# Design review: a minibinder against an alphaproteobacterial toxin

The target is a toxin from Alphaproteobacteria, or possibly one domain of it.

Target sequence: MRLRLSREAAHDIDEIARYTEQRWGKAARQRYLGQIKERLKALLENPELGPVREDIRPGTRSLTAGRHVVFYRLASDAVEIIRILHHAMDVQRRIEPAEEEEKS

Starting binder, 73 residues: MDEELLNANYDEMTRAQLSEVFDAGADLAVRAGLSDEDVAEFMDELVDAFNEGDRARLKRLYREMYERARAAQ

The predicted pose of the binder on its target:
Amino acid sequence: MRLRLSREAAHDIDEIARYTEQRWGKAARQRYLGQIKERLKALLENPELGPVREDIRPGTRSLTAGRHVVFYRLASDAVEIIRILHHAMDVQRRIEPAEEEEKS
Amino acid sequence: MDEELLNANYDEMTRAQLSEVFDAGADLAVRAGLSDEDVAEFMDELVDAFNEGDRARLKRLYREMYERARAAQ
């Protein structure tokens, strides 16, 4: 099982790094990003760790990582990280609709 | 705002409200004048409490830092 970051999730990590460092310092950034990475590693050991979030998209799961939520899905050979969003954000607008919802 | 989080009912908070406690607590550590390393260590404790759903621990961590920030003024 592999971990695969979307382009958007990689950008989310960069934004978290800049914001955390500016607000709370370099040591806080390093430790906070480290904790996010440890949560992602936990998904490789237990891909079903996060509950299903069908209210957002079919097949999407979520996992808390500090004040952020990792949104991901399971593929046959990978854990696919879709987004890593501050949980105060409007998740419905920031995660692209599933293909089942596109005809609406 | 800081005082409202001291007296809030943590058992009734949503996850979004608990995240506000997290951010406010980390902000307090900076305002209390903690070193970068001590802020990061305090944030680790906040993360652990938040991930475990330990609302009582979040409340205690916030109060302790609030009192340190007041004492530093």

The site combines a helical stretch of the target, including R23, W24, A27, A28, R31, Y32 and Q35, with strand and loop residues at T64 to R67 and H86 to A88. It is rich in arginine and also offers aromatic surface. The binder faces it with helices 2 and 3.

All structures and changes in binding here are computed, not measured. Each round makes a swap in the best binder so far, called the reference, and is judged against it.

## 1. S19→R

Binder S19, in helix 2, rests against target H87 and hydrogen-bonds to it. With S19→R, predicted binding suffers greatly. The variant has no reliable placement on the target, perhaps because arginine is too long for this spot and brings positive charge to an already basic site.

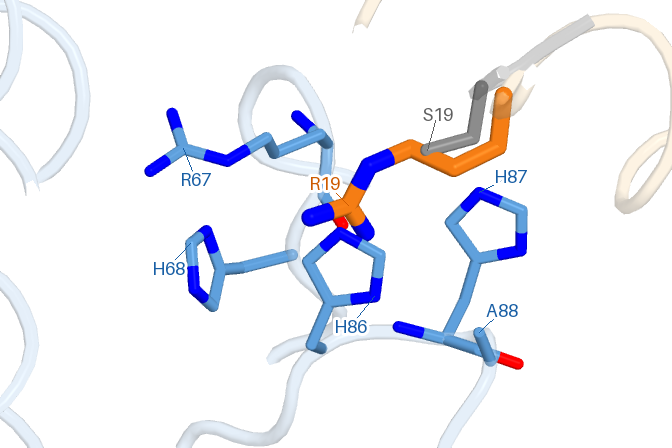
S19→R laid onto the earlier pose near target R67, H68, H86, H87 and A88, with the old side chain gray, the new one orange and target residues blue. Dashes in these pictures mark polar contacts in a single prediction; the text follows the consensus of the predictions, so the two can differ.

## 2. D27→M

Binder D27, in helix 2, forms a salt bridge with target R23 and a hydrogen bond with target W24. Swapping in methionine is expected to leave a far weaker binder. No dependable complex emerges, plausibly because methionine can replace neither polar interaction.

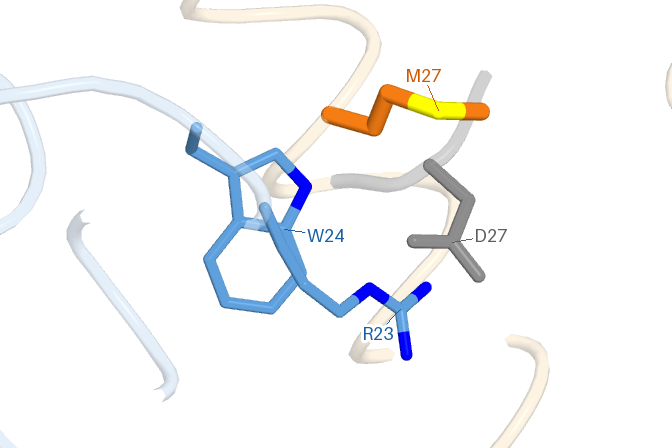
D27→M beside target R23 and W24.

## 3. E37→Q

Binder E37, in helix 3, only grazes target A27. The modelled interface for E37→Q is likely far worse than that of the reference. Its binding geometry is uncertain. So faint a contact does not explain the loss, though the negative charge may matter near a basic surface.

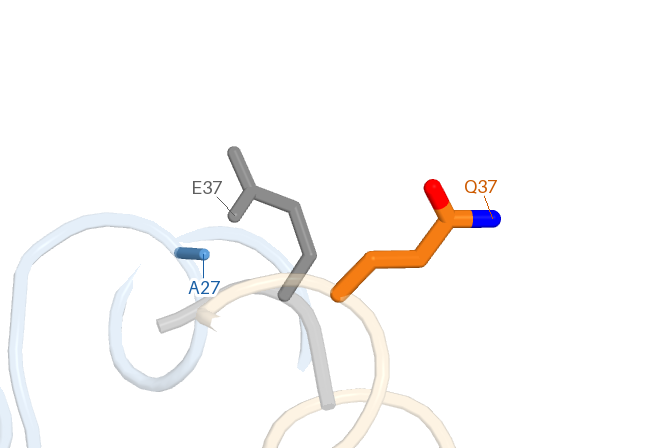
E37→Q laid onto the earlier pose, beside target A27.

## 4. D36→E

Binder D36, in helix 3, lightly brushes target K26, A27 and A28. Against the target, the D36→E variant is predicted to perform better than the reference, and it becomes the new one. Binder E36 skims target G25, K26 and A27, while binder A16 gains contact with target A88. The longer acid may let the whole binder settle a little differently.

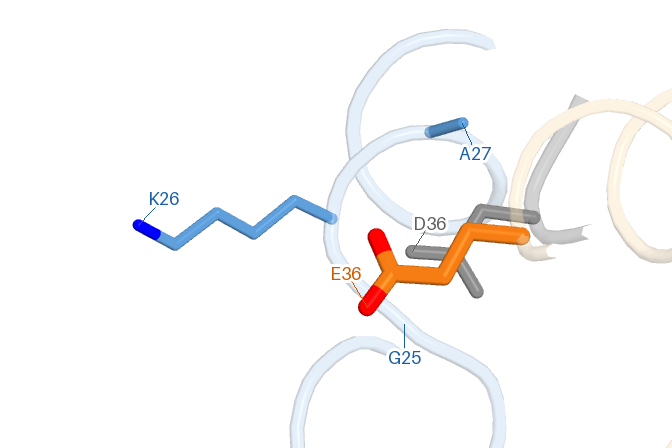
D36→E beside target G25, K26 and A27.

## 5. D23→A

Consider D23→A in helix 2, where the binder's aspartate lies against target W24 and pairs with target R67. Relative to the reference, predicted affinity is sharply lowered. No trustworthy pose remains, which suggests that the salt bridge helps anchor this helix.

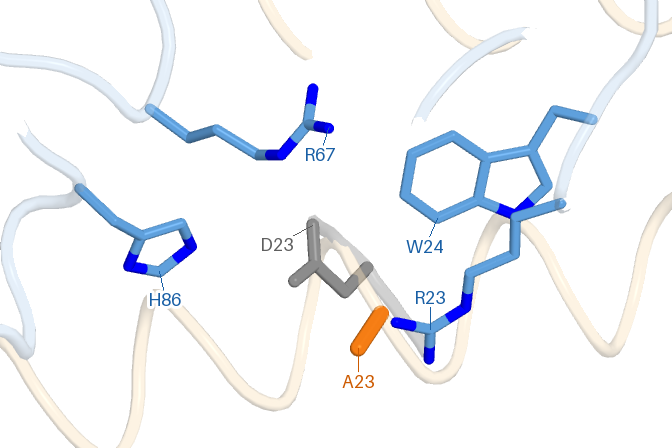
D23→A laid onto the earlier pose, near target R23, W24, R67 and H86.

## 6. D27→E

This swap lengthens the binder acid that bonds to target R23 and W24. With D27→E on the binder, computed binding is far down on the reference. The variant cannot be placed with confidence. Since the charge is unchanged, the exact reach of aspartate probably matters.

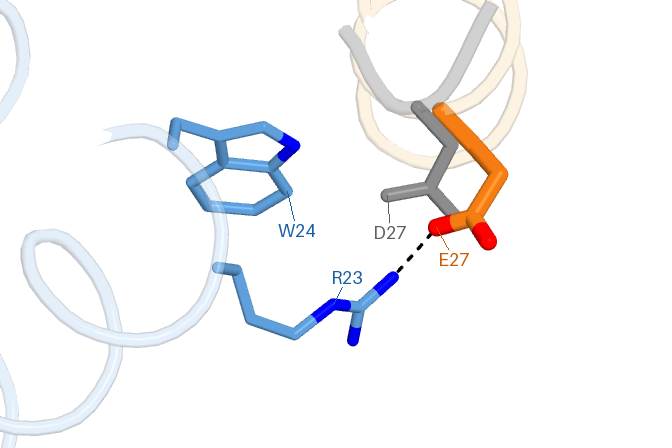
D27→E beside target R23 and W24.

## 7. V47→F

Binder V47, in helix 3, sits against target Y32, Q35 and G66. As for V47→F, predicted binding is essentially unaffected, and valine stays. The ring keeps those partners and adds target I36, R39 and A65, while binder F22 gains contact with target Y32. There is evidently room here, but a wider footprint need not be a better one.

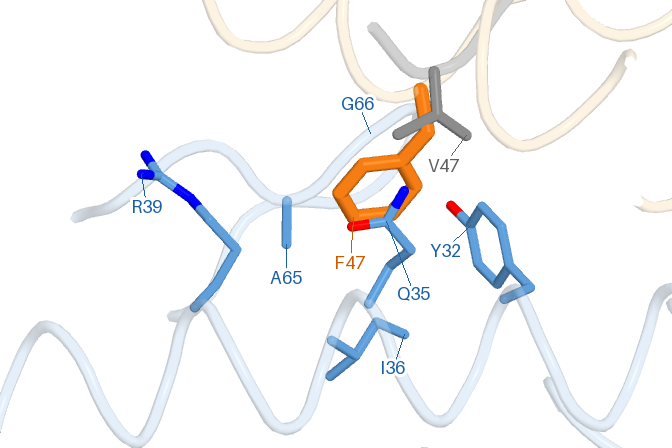
V47→F among target Y32, Q35, I36, R39, A65 and G66.

## 8. R15→Q

Binder R15, in helix 2, hydrogen-bonds to target T64 and leans on target H87. Swapping in glutamine is predicted to give a stronger binder, and R15→Q is carried forward. Q15 keeps the contact with target H87 but loses the hydrogen bond. Shedding a positive charge near this basic site may be worth more than that bond.

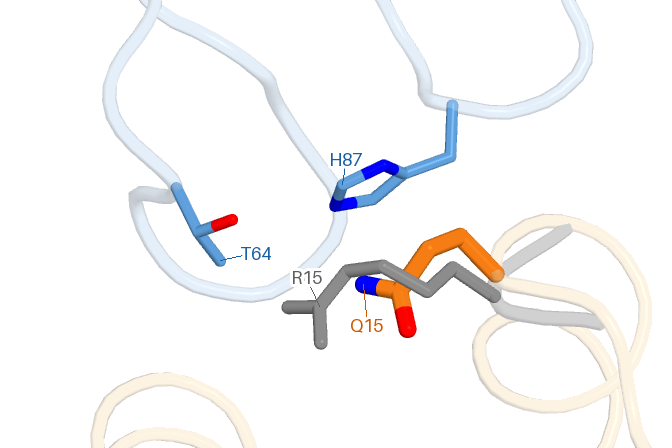
R15→Q beside target T64 and H87.

## 9. A26→Y

Binder A26, in helix 2, lies against target W24. The computed interface for A26→Y is likely much poorer than the reference's. No convincing bound arrangement appears. Tyrosine probably cannot fit where a methyl group meets the tryptophan.

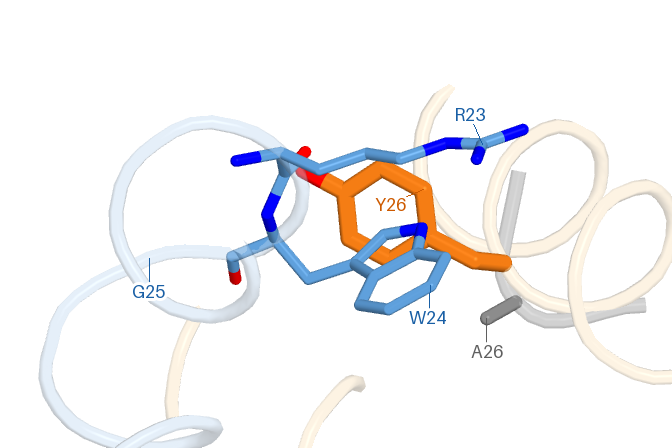
A26→Y laid onto the earlier pose, near target R23, W24 and G25.

## 10. D27→S

Here a small, neutral, polar residue replaces binder D27, the partner of target R23 and W24. The D27→S variant is predicted to perform far worse than the reference. Its position on the target is unresolved. Together with methionine and glutamate, serine suggests that this position needs both negative charge and a short side chain.

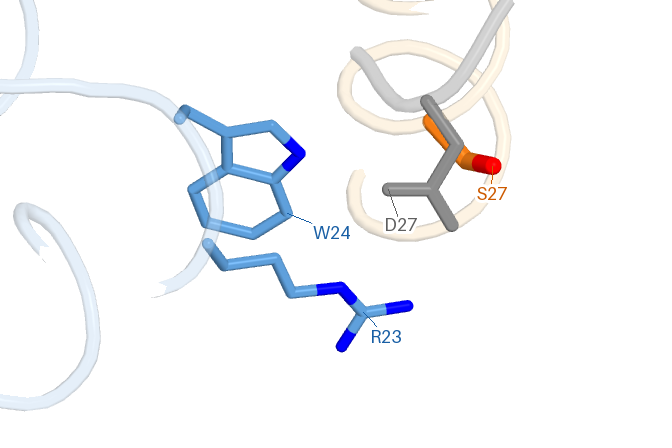
D27→S laid onto the earlier pose, beside target R23 and W24.

## 11. A16→F

Consider A16→F in helix 2, where the binder's alanine touches target A88. Expected affinity falls far below that of the reference. The binder is modelled in a different pose, with F16 against target L3, K37, L40, K41 and L44. The ring may fit the original site poorly, or may favor a competing patch.

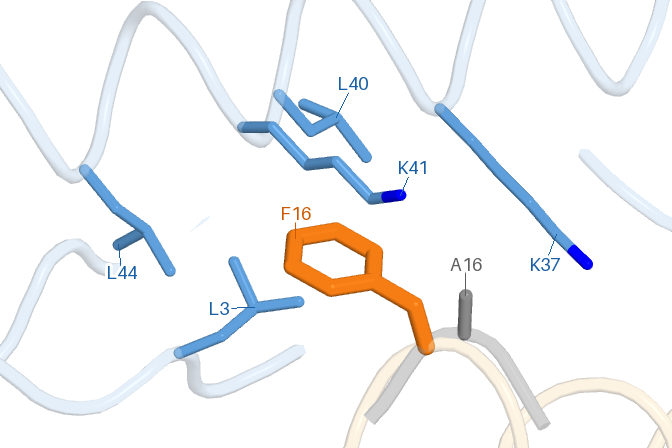
A16→F near target L3, K37, L40, K41 and L44, with the earlier binder superimposed.

## 12. D23→G

In the current reference, binder D23 forms salt bridges with both target R23 and R67 and contacts target W24. D23→G on the binder sends predicted binding steeply down. As with alanine, no reliable complex results. The lost carboxylate is the likely common cause, and glycine may also loosen helix 2.

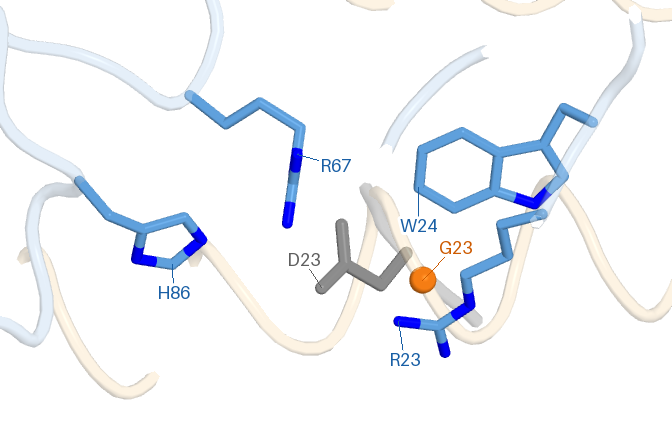
D23→G laid onto the earlier pose, near target R23, W24, R67 and H86.

## 13. D48→E

Binder D48, in helix 3, just reaches target Q35. In the case of D48→E, computed binding is about the same, and the swap is not kept. E48 makes no consistent contact with the target, so this looks like a peripheral position where either acid serves.

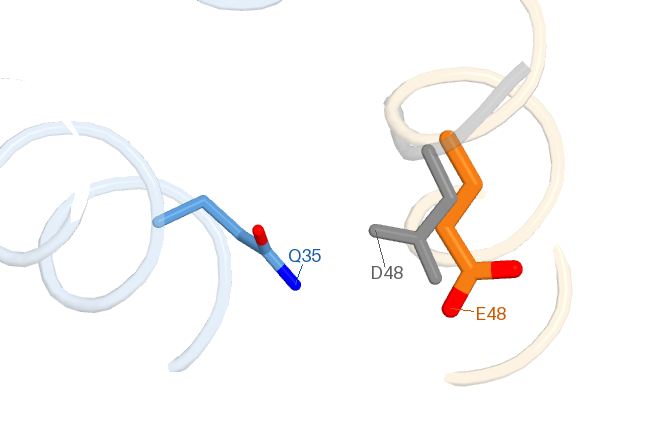
D48→E near target Q35.

## 14. F50→Q

Binder F50, in helix 3, rests on target G66 and H87. Swapping in glutamine is expected to strengthen binding, and F50→Q joins the reference. Q50 retains only the contact with target G66. The contacts alone do not explain the gain, but a flexible chain may suit this loop better than a rigid ring.

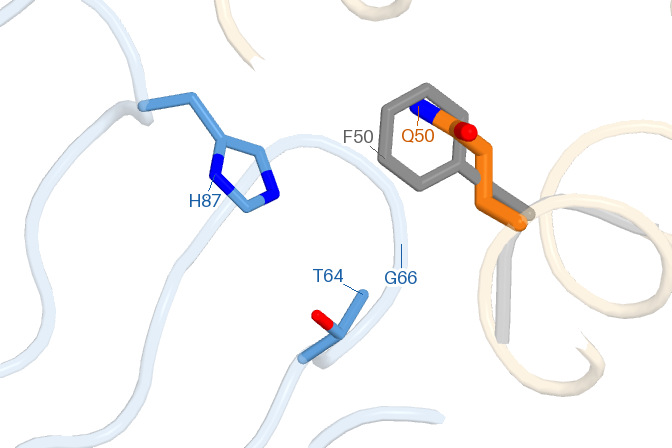
F50→Q beside target T64, G66 and H87.

## 15. E36→S

Binder E36 lies at the fringe of target G25, K26 and A27. The predicted interface for E36→S is likely far worse than that of the reference. No pose can be assigned with confidence. Both acids tried here support one, so attraction to target K26 or the wider basic surface may contribute, although no salt bridge is seen.

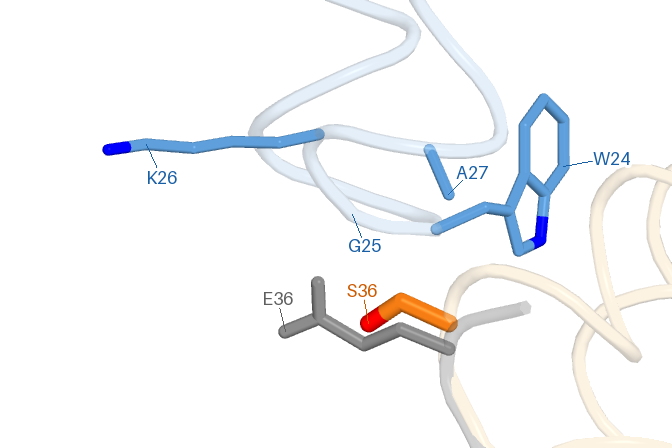
E36→S laid onto the earlier pose, near target W24, G25, K26 and A27.

## 16. V39→E

Binder V39, in helix 3, makes glancing contact with target W24. Against the target, the V39→E variant is computed to perform far worse than the reference. It has no well-defined bound position. Glutamate may put a charge in nonpolar surroundings, disturbing either the binder's own packing or the seat for the tryptophan.

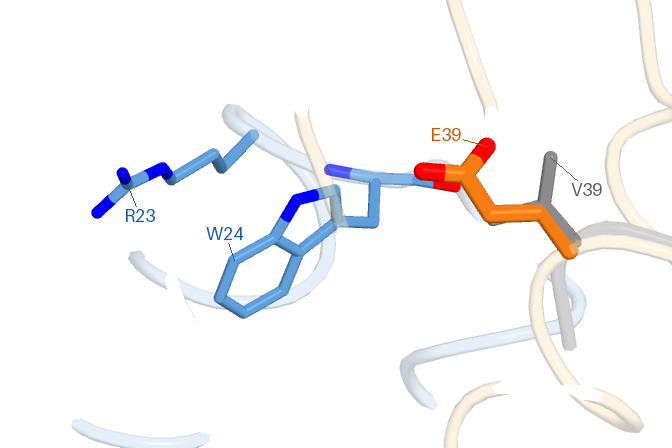
V39→E laid onto the earlier pose, near target R23 and W24.

## 17. L46→A

Consider L46→A in helix 3, where the binder's leucine has no lasting contact with the target. Predicted affinity is neither clearly raised nor lowered, so leucine stays. A46 also lacks a steady partner. Elsewhere, binder F22 and M43 gain contact with target Y32, and binder V30 with target W24, while binder S19 loses its packing against target H87. These shifts may offset one another.

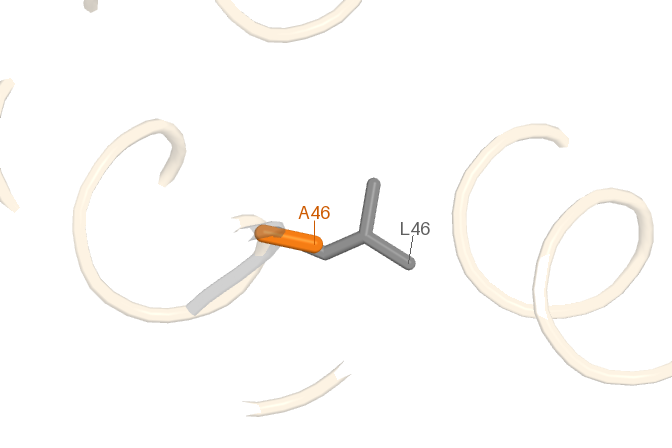
L46→A, with no target residue close enough to be drawn.

## 18. A16→E

This swap replaces the helix 2 alanine that meets target A88. With A16→E on the binder, modelled binding is roughly flat, and alanine is retained. E16 touches both target H87 and A88. A larger residue can therefore fit, which suggests that phenylalanine's problem is its rigid, hydrophobic ring.

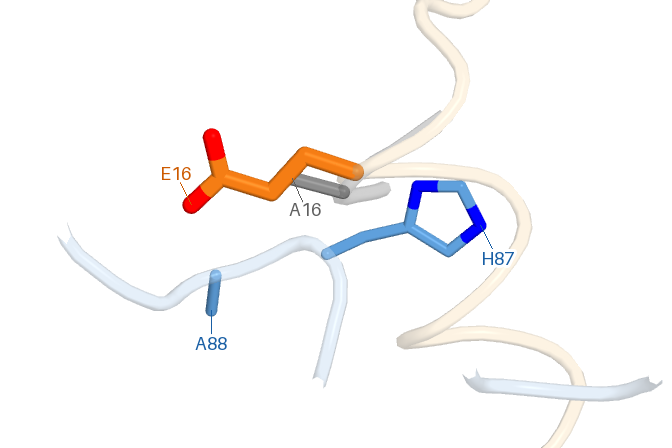
A16→E beside target H87 and A88.

## 19. Q50→M

Binder Q50 lies against target G66. With Q50→M, predicted binding improves, and the swap is kept. M50 has the same partner, so any explanation is tentative. Methionine is flexible like glutamine and nonpolar like phenylalanine, a combination that may fit the glycine surface better than either.

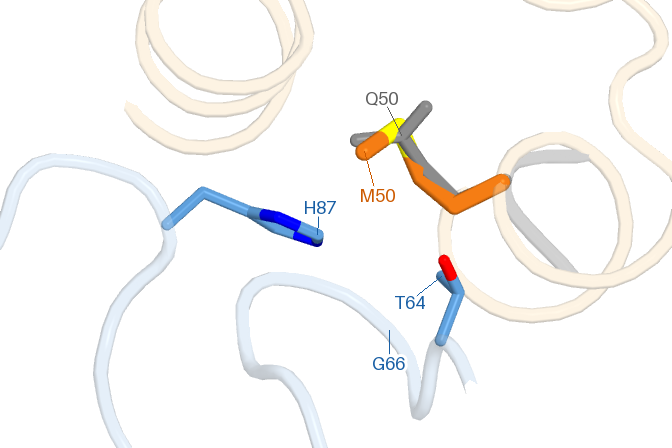
Q50→M beside target T64, G66 and H87.

## The resulting design

The best design overall carries R15→Q + D36→E + F50→M, and its predicted binding is far better than that of the starting binder.

Final sequence: MDEELLNANYDEMTQAQLSEVFDAGADLAVRAGLSEEDVAEFMDELVDAMNEGDRARLKRLYREMYERARAAQ

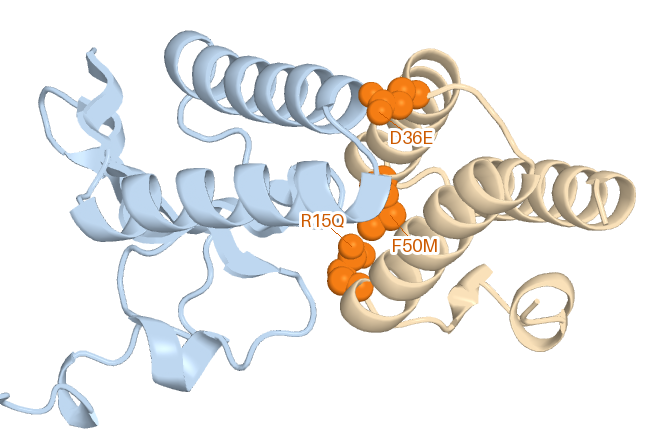
The whole final complex, with the target pale blue, the binder pale orange and the side chains that differ from the start as orange spheres.

## What this target wants

The final interface is modelled with confidence, and the predictions favor two aspartates on binder helix 2 as its anchors. D23 pairs with target R23 and R67, while D27 bonds to target R23 and W24. Every replacement tried at either position is heavily penalized, even glutamate at 27. Around target W24, the preference is for a small residue at binder position 26 and a nonpolar one at 39. Binder S19 is best kept in preference to arginine beside target H87.

On binder helix 3, A40 and M43 cover the target surface from W24 to R31, D44 pairs with target R31, and N51 hydrogen-bonds to the backbone of target G66. These positions are untested, as is binder F22 against target R67. Binder V47, against target Y32, Q35 and G66, accepts a ring without predicted benefit.

Toward the edges, the predictions favor neutral glutamine over arginine at binder position 15, glutamate at 36 and 37, and flexible, nonpolar methionine at 50. They argue against aromatic rings at 16 and 26, an acid at 39, and removing the acids at 36 or 37 merely because their contacts look slight.